Interviewer: What chemical problem does this site pose?

Designer: A binder has to cover exposed leucines and prolines while accommodating the polar and charged groups around them. The target is a GNAT family acetyltransferase from Pseudomonadaceae, and the binder is a nanobody. Every structure and binding effect here is computed, not measured.

Interviewer: The target sequence is: MPADIHQLTPLLYPLANRFYRQHQRGTKVGRQHLVWVGKKHDLIVSALCLTPISHGHWLTSLLVAPSHRRLGLAAMLLKHIRHEYAGPIWLFCAPELRPLYEQTGYRVASELPESLQDKLLRYRRHKTLIALINSPPV

The starting nanobody is: EVQLVESGGGLVQPGRSLTLSCAASGSTFGSYEMGWYRQAPGKQRELVAAIGSSLSYEADSVKGRFTISRDNAKNSIYLQMNSLRPEDTALYYCARTIPGDPTASYWGQGTQVTVSS

Here is the predicted structure of the unmutated complex.
């Protein structure tokens, strides 16, 4: 079942913060974020954040409501934002989630912007993470 | 430039209802978000409700009692305030986002809501 995909503007960021809090995520969206949500029947059921960096965007905080999992909602959001932005989109994820992202065109990143490389090194002190990139098509 | 005109405030007893209105005028194009903020004496201004093209938000403190709505033809938003409590006493402001600058808003002058016996 398709969901309506919207970019929230800052006045509606409290909806995203409520969504993340309801699912025990520590994410707090702020002015640095571009926030995309999937909606069904006036309810947010999926969300992600983008931060402009270098010539592209850094994707964080992808969440699908547990009650709506296995309906392809993550892939729908990922495909939508690929279409909306011209530059590369980077993300970090646990290795076991790699197949999810590869289905929508992500691959292991061989190079990262310096600021993302620094973040990845800091995060790896406590977590096993890989970096992925989705580049615009040919 | 956008002008926002609020109305509907007043003095009411606990448990009663009020409807606030905010009409926007002036040159406006494209999609926009509008909302209601309130500020009680000695407190910071807080967002009470907001509405965009298809999504709306009501703060946890008023959810179930307040409902925001909009009439695009009249360029107006409304706040239906039911089951009013003394803690809802505040100056209520209408706000609208400025196209091209998401950190800035147009503001109305506010309408006072006082809930007391």
């Amino acid at each position: 079942m398709p969901a309506d995909i919207h970019q929230l503007t800052p006045l509606l960021y409290p909806l995203a913060n409520r969504f993340y809090r309801q699912h025990q995520r520590g994410t707090k969206v702020g002015r640095q974020h571009l926030v995309w949500v999937g909606k069904k029947h006036d309810l947010i059921v999926s969300a992600l954040c983008l931060t402009p960096i270098s010539h592209g965007h850094w994707l964080t905080s992808l969440l699908v409501a547990p009650s709506h999992r296995r309906l392809g909602l993550a892939a729908m959001l990922l495909k939508h934002i690929r279409h909306e932005y011209a530059g590369p989109i980077w993300l970090f994820c646990a290795p076991e989630l790699r197949p999810l992202y590869e289905q929508t065109g992500y691959r292991v990143a061989s190079e990262l912007p310096e600021s993302l490389q620094d973040k990845l090194l800091r995060y790896r002190r406590h977590k096993t993470l890989i970096a992925l990139i989705n580049s615009p098509p040919v | 430039e956008v002008q926002l005109v609020e109305s509907g405030g007043g003095l009411v007893q606990p448990g009663r209802s009020l409807t606030l209105s905010c009409a926007a005028s002036g040159s406006t194009f494209g999609s926009y978000e509008m909302g209601w903020y309130r500020q009680a004496p000695g407190k910071q201004r807080e967002l009470v409700a907001a509405i965009g093209s298809s999504l709306s938000y009501e703060a946890d403190s008023v959810k179930g009692r307040f409902t925001i709505s909009r009439d695009n033809a009249k360029n107006s938003i409304y706040l239906q305030m039911n089951s009013l409590r003394p803690e809802d006493t505040a100056l209520y402001y209408c706000a609208r986002t400025i196209p091209g600058d998401p950190t800035a808003s147009y503001w109305g002058q506010g309408t006072q809501v006082t809930v007391s016996s």

How do they meet?

Designer: Numbering runs sequentially along each chain, without an antibody scheme. Binder residues E33, Y37, L47, A50 and T97 surround target L11. CDR2 reaches target H6, L15 and K39, while CDR3 meets target P10 and R31.

Interviewer: Would E33V, G52S and S54T help or hurt the interaction?

Designer: Hurt, badly, in the prediction. No reliable binding arrangement emerges. Binder E33, in CDR1, normally hydrogen-bonds to target T9, which valine's side chain cannot do. The CDR2 changes may also disturb the bonds from S54 to target H6 and K39. The start remains the working design.

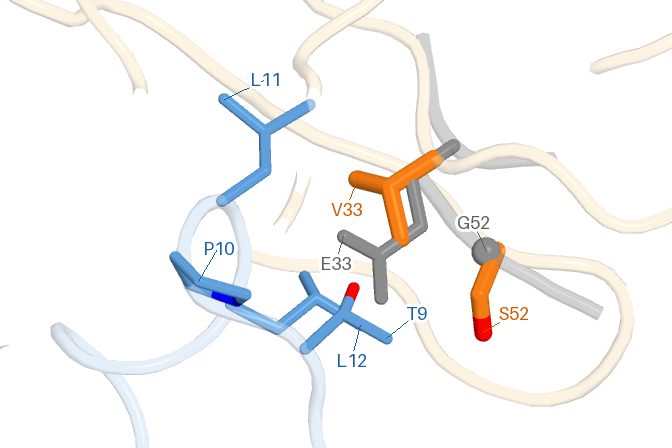
E33V and G52S are overlaid on the earlier pose, with old side chains gray, new ones orange, and target T9, P10, L11 and L12 blue. Each close-up shows one of several predicted models, with close polar atoms joined by dashes; only those that persist from model to model count as bonds in the text.

Interviewer: True or false: S54N, S56G and Y57D change binding very little.

Designer: False; predicted binding deteriorates sharply, leaving no credible complex. In CDR2, Y57 lies against target P14, L15 and R18. A short, charged aspartate probably covers that largely nonpolar surface poorly, though the other changes may contribute.

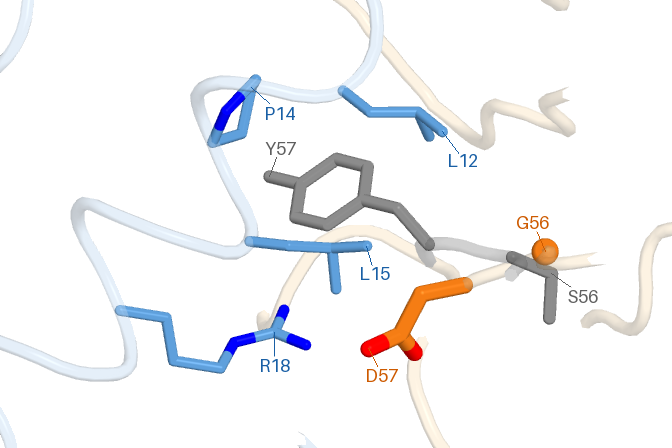
Y57D and S56G are overlaid on the earlier pose near target P14, L15 and R18.

Interviewer: Where does A50G, L55D and T97V land relative to the working design?

Designer: Far above it, as modelled. Binder L55 rests on target L15 and K39, whereas D55 forms a salt bridge with K39, hydrogen-bonds to H6 and contacts L8, L12 and L15. Binder positions 50 and 97 both loosen their hold on target L11. The new polar pairing plausibly outweighs that loss, although no change is isolated. All three carry forward.

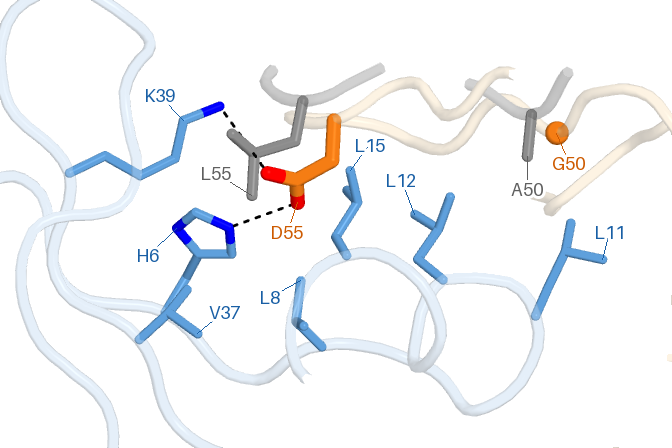
L55D and A50G appear with target H6, L11, L15 and K39.

Interviewer: Would E33Q, S53H and S56T disrupt binding?

Designer: Yes, severe disruption is predicted, with no dependable placement. Binder S53 and S56 contribute little contact, so suspicion falls on E33 and its bond to target T9. Glutamine keeps the size but loses the charge, which may weaken that bond. The added CDR2 bulk could also interfere.

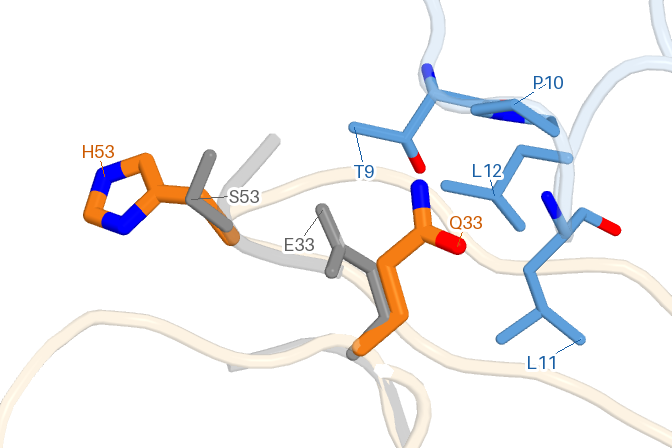
E33Q and S53H are overlaid on the earlier pose near target T9 and L11.

Interviewer: What would you expect from E33Y, D55I and P102W?

Designer: Expect much weaker binding, likely. The complex becomes uncertain. Isoleucine cannot reproduce the salt bridge to target K39, and large rings may fit poorly where binder E33 meets target T9 and where P102, in CDR3, meets target P10.

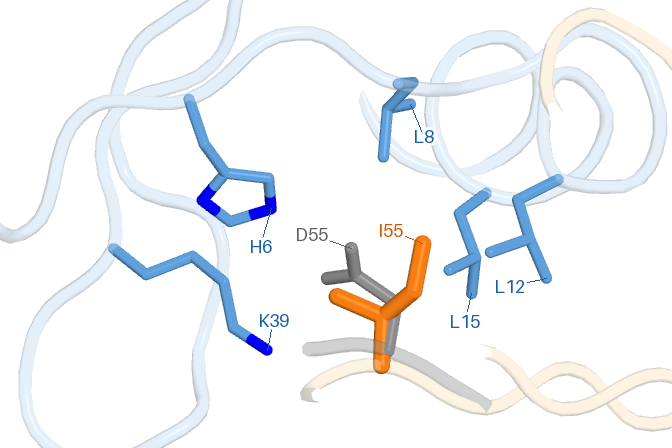
D55I is overlaid on the earlier pose among target H6, L15 and K39.

Interviewer: How should S54G, D55L and S56T rank against the working design?

Designer: Below it in predicted binding. Leucine still touches target L15 and K39 but gives up the salt bridge and the H6 hydrogen bond. Binder position 54 loses its H6 contact, and its backbone bond to K39 passes to binder S53. Added packing on target L11 and L12 apparently fails to compensate.

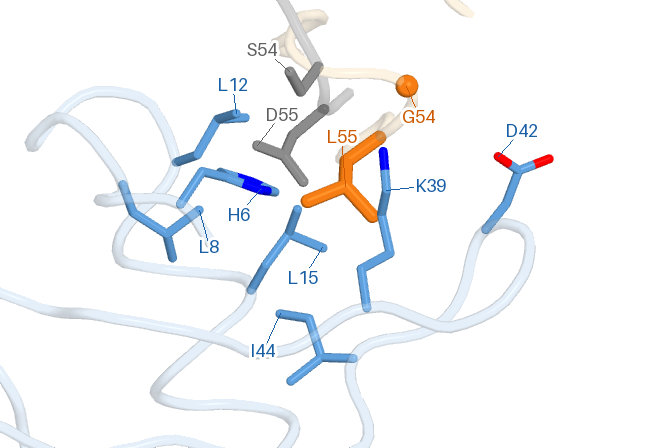
D55L and S54G appear with target H6, L15, K39 and D42.

Interviewer: Would M34L, I51D and Y57F help or hurt?

Designer: Hurt, greatly, by prediction, and no trustworthy arrangement remains. Binder M34 and I51 only graze the target, but such positions usually face into a nanobody's core, where aspartate could unsettle the fold. Phenylalanine keeps the ring used against target P14 and L15; the missing hydroxyl's cost cannot be separated out.

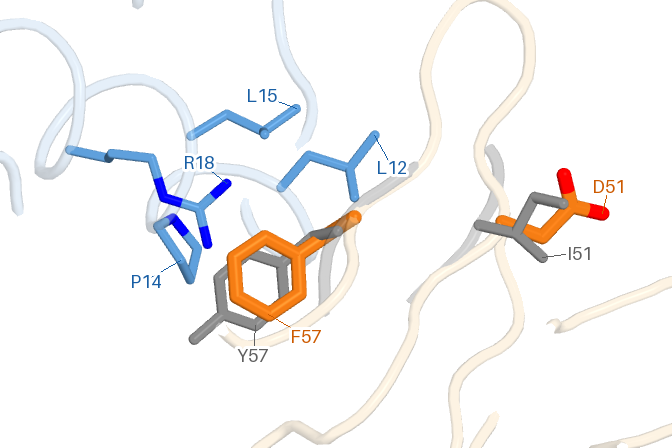
Y57F and I51D appear with target L12, P14, L15 and R18.

Interviewer: True or false: G52I, S54T and Y57V make little difference.

Designer: False; computed binding falls steeply, without a convincing complex. Valine probably cannot span target P14, L15 and R18 as tyrosine does. Binder G52 skims target L12, and a branched side chain there could crowd the surface or distort CDR2.

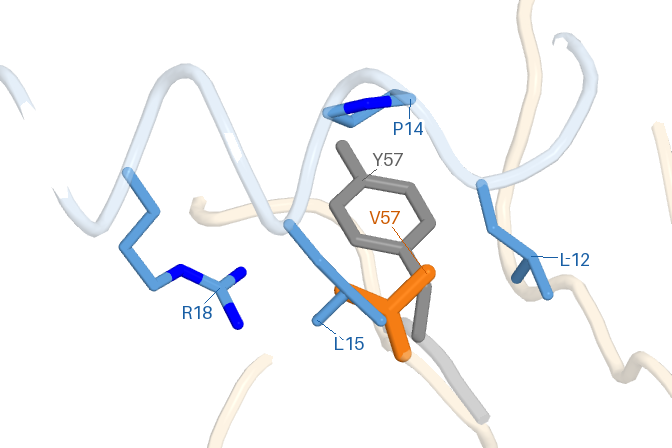
Y57V is overlaid on the earlier pose beside target P14, L15 and R18.

Interviewer: Where does the variant with I51L, S56I and P102E land?

Designer: Below the working design, as predicted. Binder P102 rests against target P10, while glutamate finds no lasting partner. Binder P99 picks up target T9, but D55 loses target L8, and both altered CDR2 residues remain marginal. Losing proline's compact, rigid ring is a plausible cause.

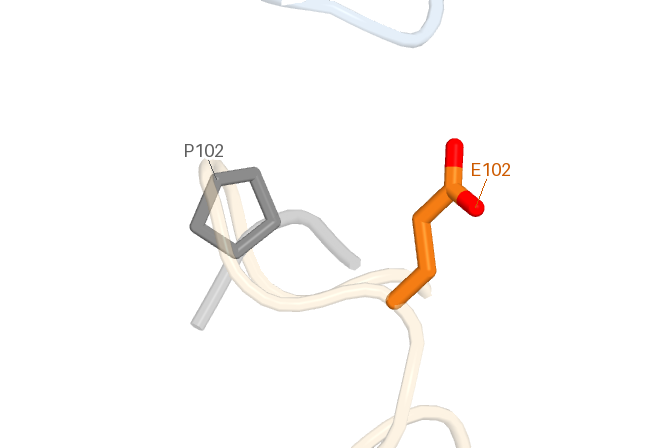
P102E is shown with the old binder overlaid on the new pose and no target residue close enough to draw.

Interviewer: Would E33N, M34L and D55W disrupt binding?

Designer: Yes, heavily, in the model, leaving the placement unresolved. Asparagine may be too short to preserve the bond to target T9. Tryptophan removes the charge paired with target K39 and may overfill the space beside H6 and L15.

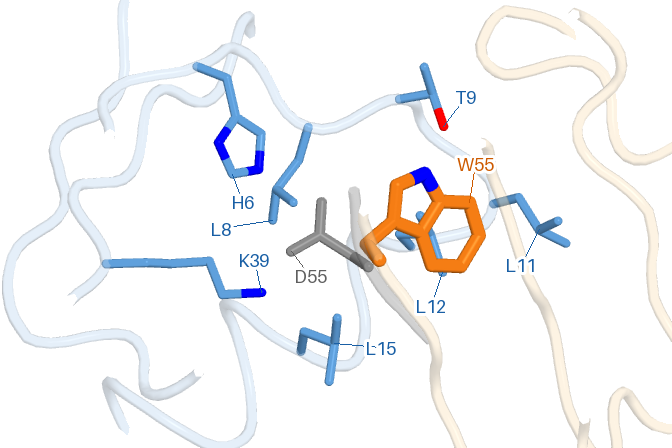
D55W is overlaid on the earlier pose among target H6, L8, L15 and K39.

Interviewer: What would you expect from E33M, D55M and A59I?

Designer: Expect far weaker binding, probably. The modelled nanobody moves to another surface: its M33 meets target Q117, L120 and L121, M55 meets D118, and I59 meets R125. Removing both carboxylates may erase the directional contacts with target T9 and K39 that specify the original site.

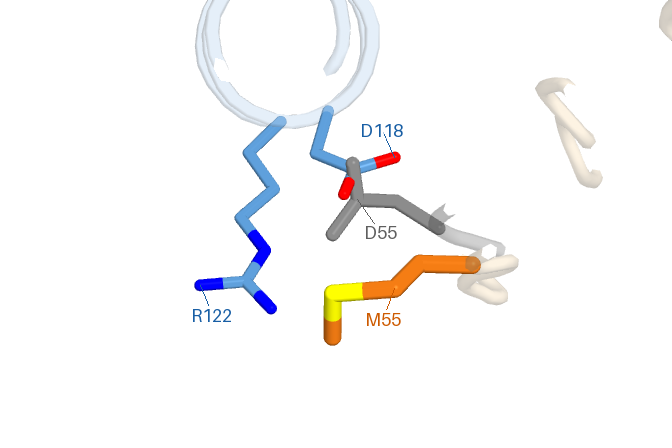
D55M appears near target D118 and R122, with the old binder overlaid on the new pose.

Interviewer: How should G50K, G52R and Y57I be ranked?

Designer: Far below the working design in the prediction, with no settled complex. Long, positive side chains replace glycines close to target L11 and L12, probably a mismatch in both size and polarity. The ring covering target P14 and L15 also disappears.

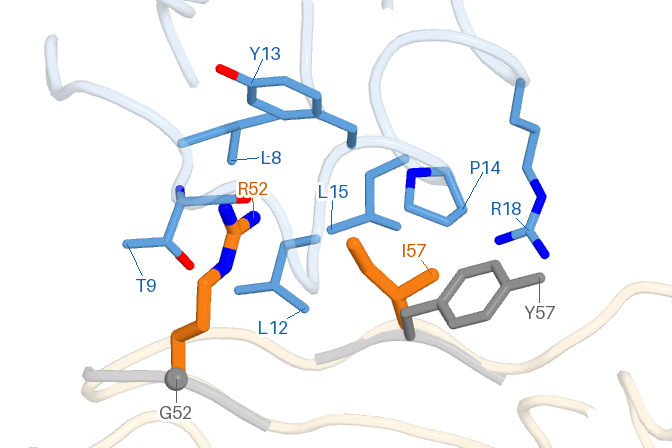
Y57I and G52R are overlaid on the earlier pose near target L12, P14 and L15.

Interviewer: Would G50A, V97G and I98V help or hurt?

Designer: Help, according to the prediction. Alanine's methyl restores packing on target L11. In CDR3, previously disengaged positions 97 and 98 now brush target T9. The pose shifts, and binder E33 gains target L8 plus hydrogen bonds to the backbone of T9 and L12, while binder S54 and D55 lose H6. Smaller CDR3 side chains may permit this seating. All three changes enter the working design.

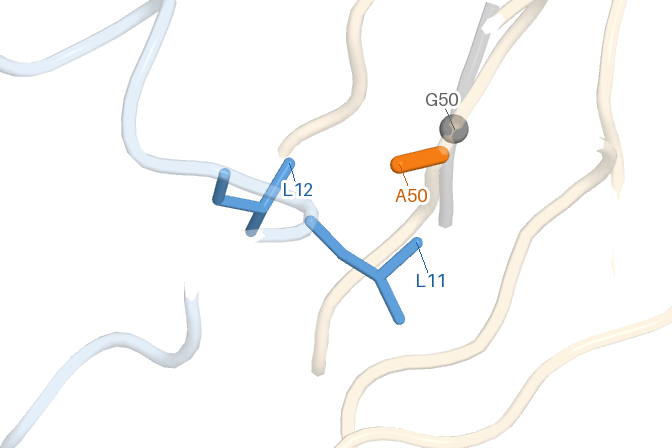
G50A appears beside target L11 and L12.

Interviewer: True or false: E33F, A50I and G97S leave binding much the same.

Designer: False; modelled binding deteriorates greatly, and no reliable fit emerges. Phenylalanine cannot make glutamate's hydrogen bonds to target T9 and L12, and isoleucine may be too large where alanine meets target L11.

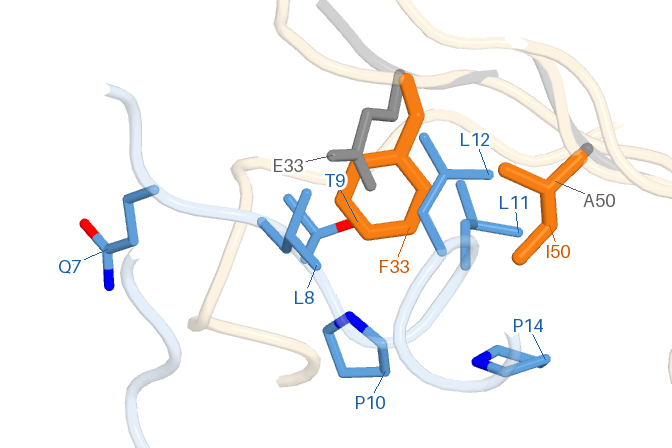
E33F and A50I are overlaid on the earlier pose near target T9, L11 and L12.

Interviewer: Where do A50W, D55Y and P102Q put the binder?

Designer: Far below the working design in computed binding, with its position uncertain. Tryptophan probably crowds target L11, tyrosine removes the salt bridge to K39, and glutamine replaces a proline now nestled against target P10, R31 and L34. Any of these could matter.

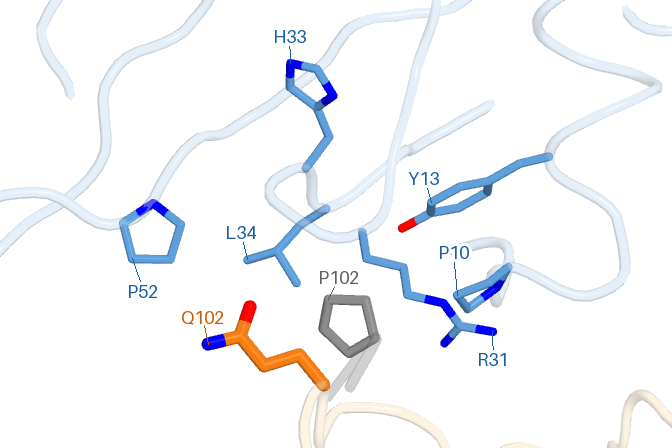
P102Q is overlaid on the earlier pose near target P10, R31 and L34.

Interviewer: Would E33F, I51R and Y57L disrupt binding?

Designer: Yes, the predicted loss is large, with no believable arrangement. The glutamate bonds to target T9 and L12 are again forfeited. Arginine introduces charge at a probably inward-facing position, and leucine offers target P14 and L15 no flat ring.

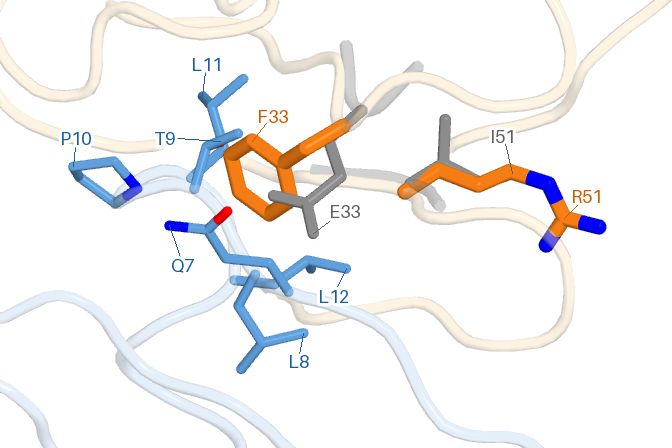
E33F and I51R are overlaid on the earlier pose near target L8, T9 and L12.

Interviewer: What would you expect from S54G, D55L and S105A?

Designer: Expect stronger binding, probably. Binder S54 gives up a hydrogen bond to target D42, and D55 its salt bridge, but leucine settles among target L12, L15, K39, D42 and I44. Binder S53 gains a backbone bond to K39, while E33 loses its bond to L12. A105, in CDR3, makes no sustained contact.

Earlier, S54G and D55L fare worse alongside S56T. The shifted pose may now suit leucine better, though the differing third change could also matter. This becomes the working design.

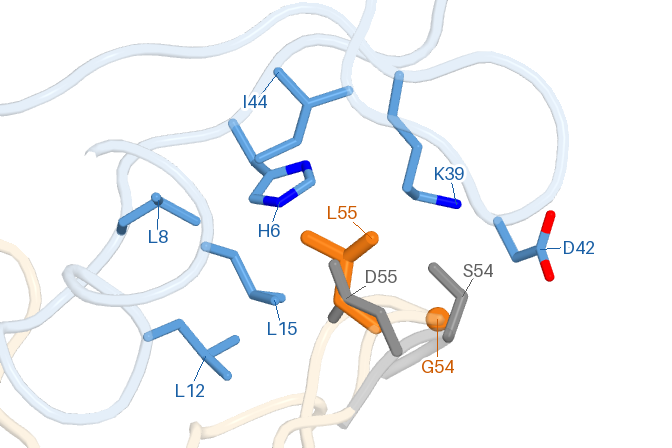
D55L and S54G appear with target L12, L15, K39, D42 and I44.

Interviewer: How should S53N, G97T and V98R rank against it?

Designer: Far below, as predicted. Binder N53 keeps serine's contacts with target H6 and K39, R98 still only grazes T9, and T97 gains a T9 hydrogen bond and packing on L11. Meanwhile binder L55 loses target L12, and P102 loses R31. Added bulk may displace CDR3, but these mixed contacts do not explain so large a drop.

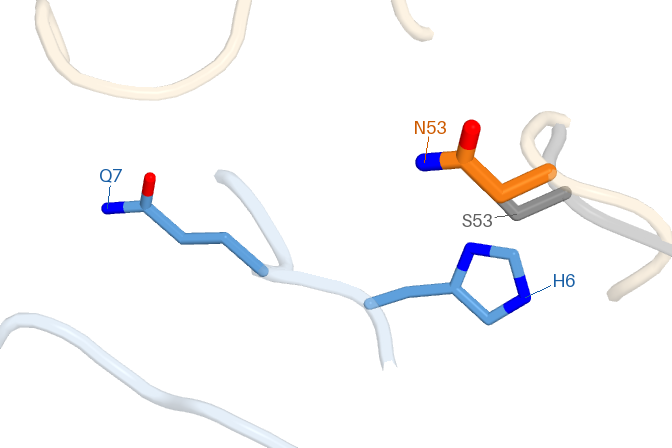
S53N appears beside target H6 and Q7.

Interviewer: Which design comes out best overall?

Designer: The one from the step with S54G, D55L and S105A, predicted to bind far better than the start. Its net changes are S54G, T97G, I98V and S105A, since positions 50 and 55 return to their original residues. Its sequence is: EVQLVESGGGLVQPGRSLTLSCAASGSTFGSYEMGWYRQAPGKQRELVAAIGSGLSYEADSVKGRFTISRDNAKNSIYLQMNSLRPEDTALYYCARGVPGDPTAAYWGQGTQVTVSS

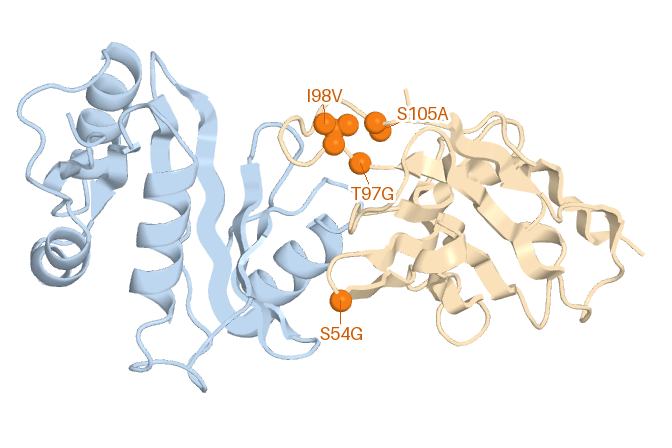
The final complex shows the target in pale blue and the binder in pale orange, with side chains that differ from the start as orange spheres.

Interviewer: What does this target want from a binder?

Designer: Because changes come in groups, individual preferences are inferences. The predictions favor glutamate at binder position 33, hydrogen-bonding to target T9, and a small residue at 50, with alanine joining framework Y37 and L47 around target L11. They favor binder Y57 over target P14 and L15, and binder P102 against target P10, R31 and L34.

Binder position 55 depends on its surroundings: aspartate can pair with target K39, while leucine can fill the patch around L12, L15 and I44, with the backbone of binder S53 holding K39. The best predicted design also keeps positions 52, 54 and 97 as glycine.

The predictions disfavor combinations that replace binder E33, Y57 or P102, put bulk at 50 or 52, add charge at 51, or place a large aromatic ring at 55.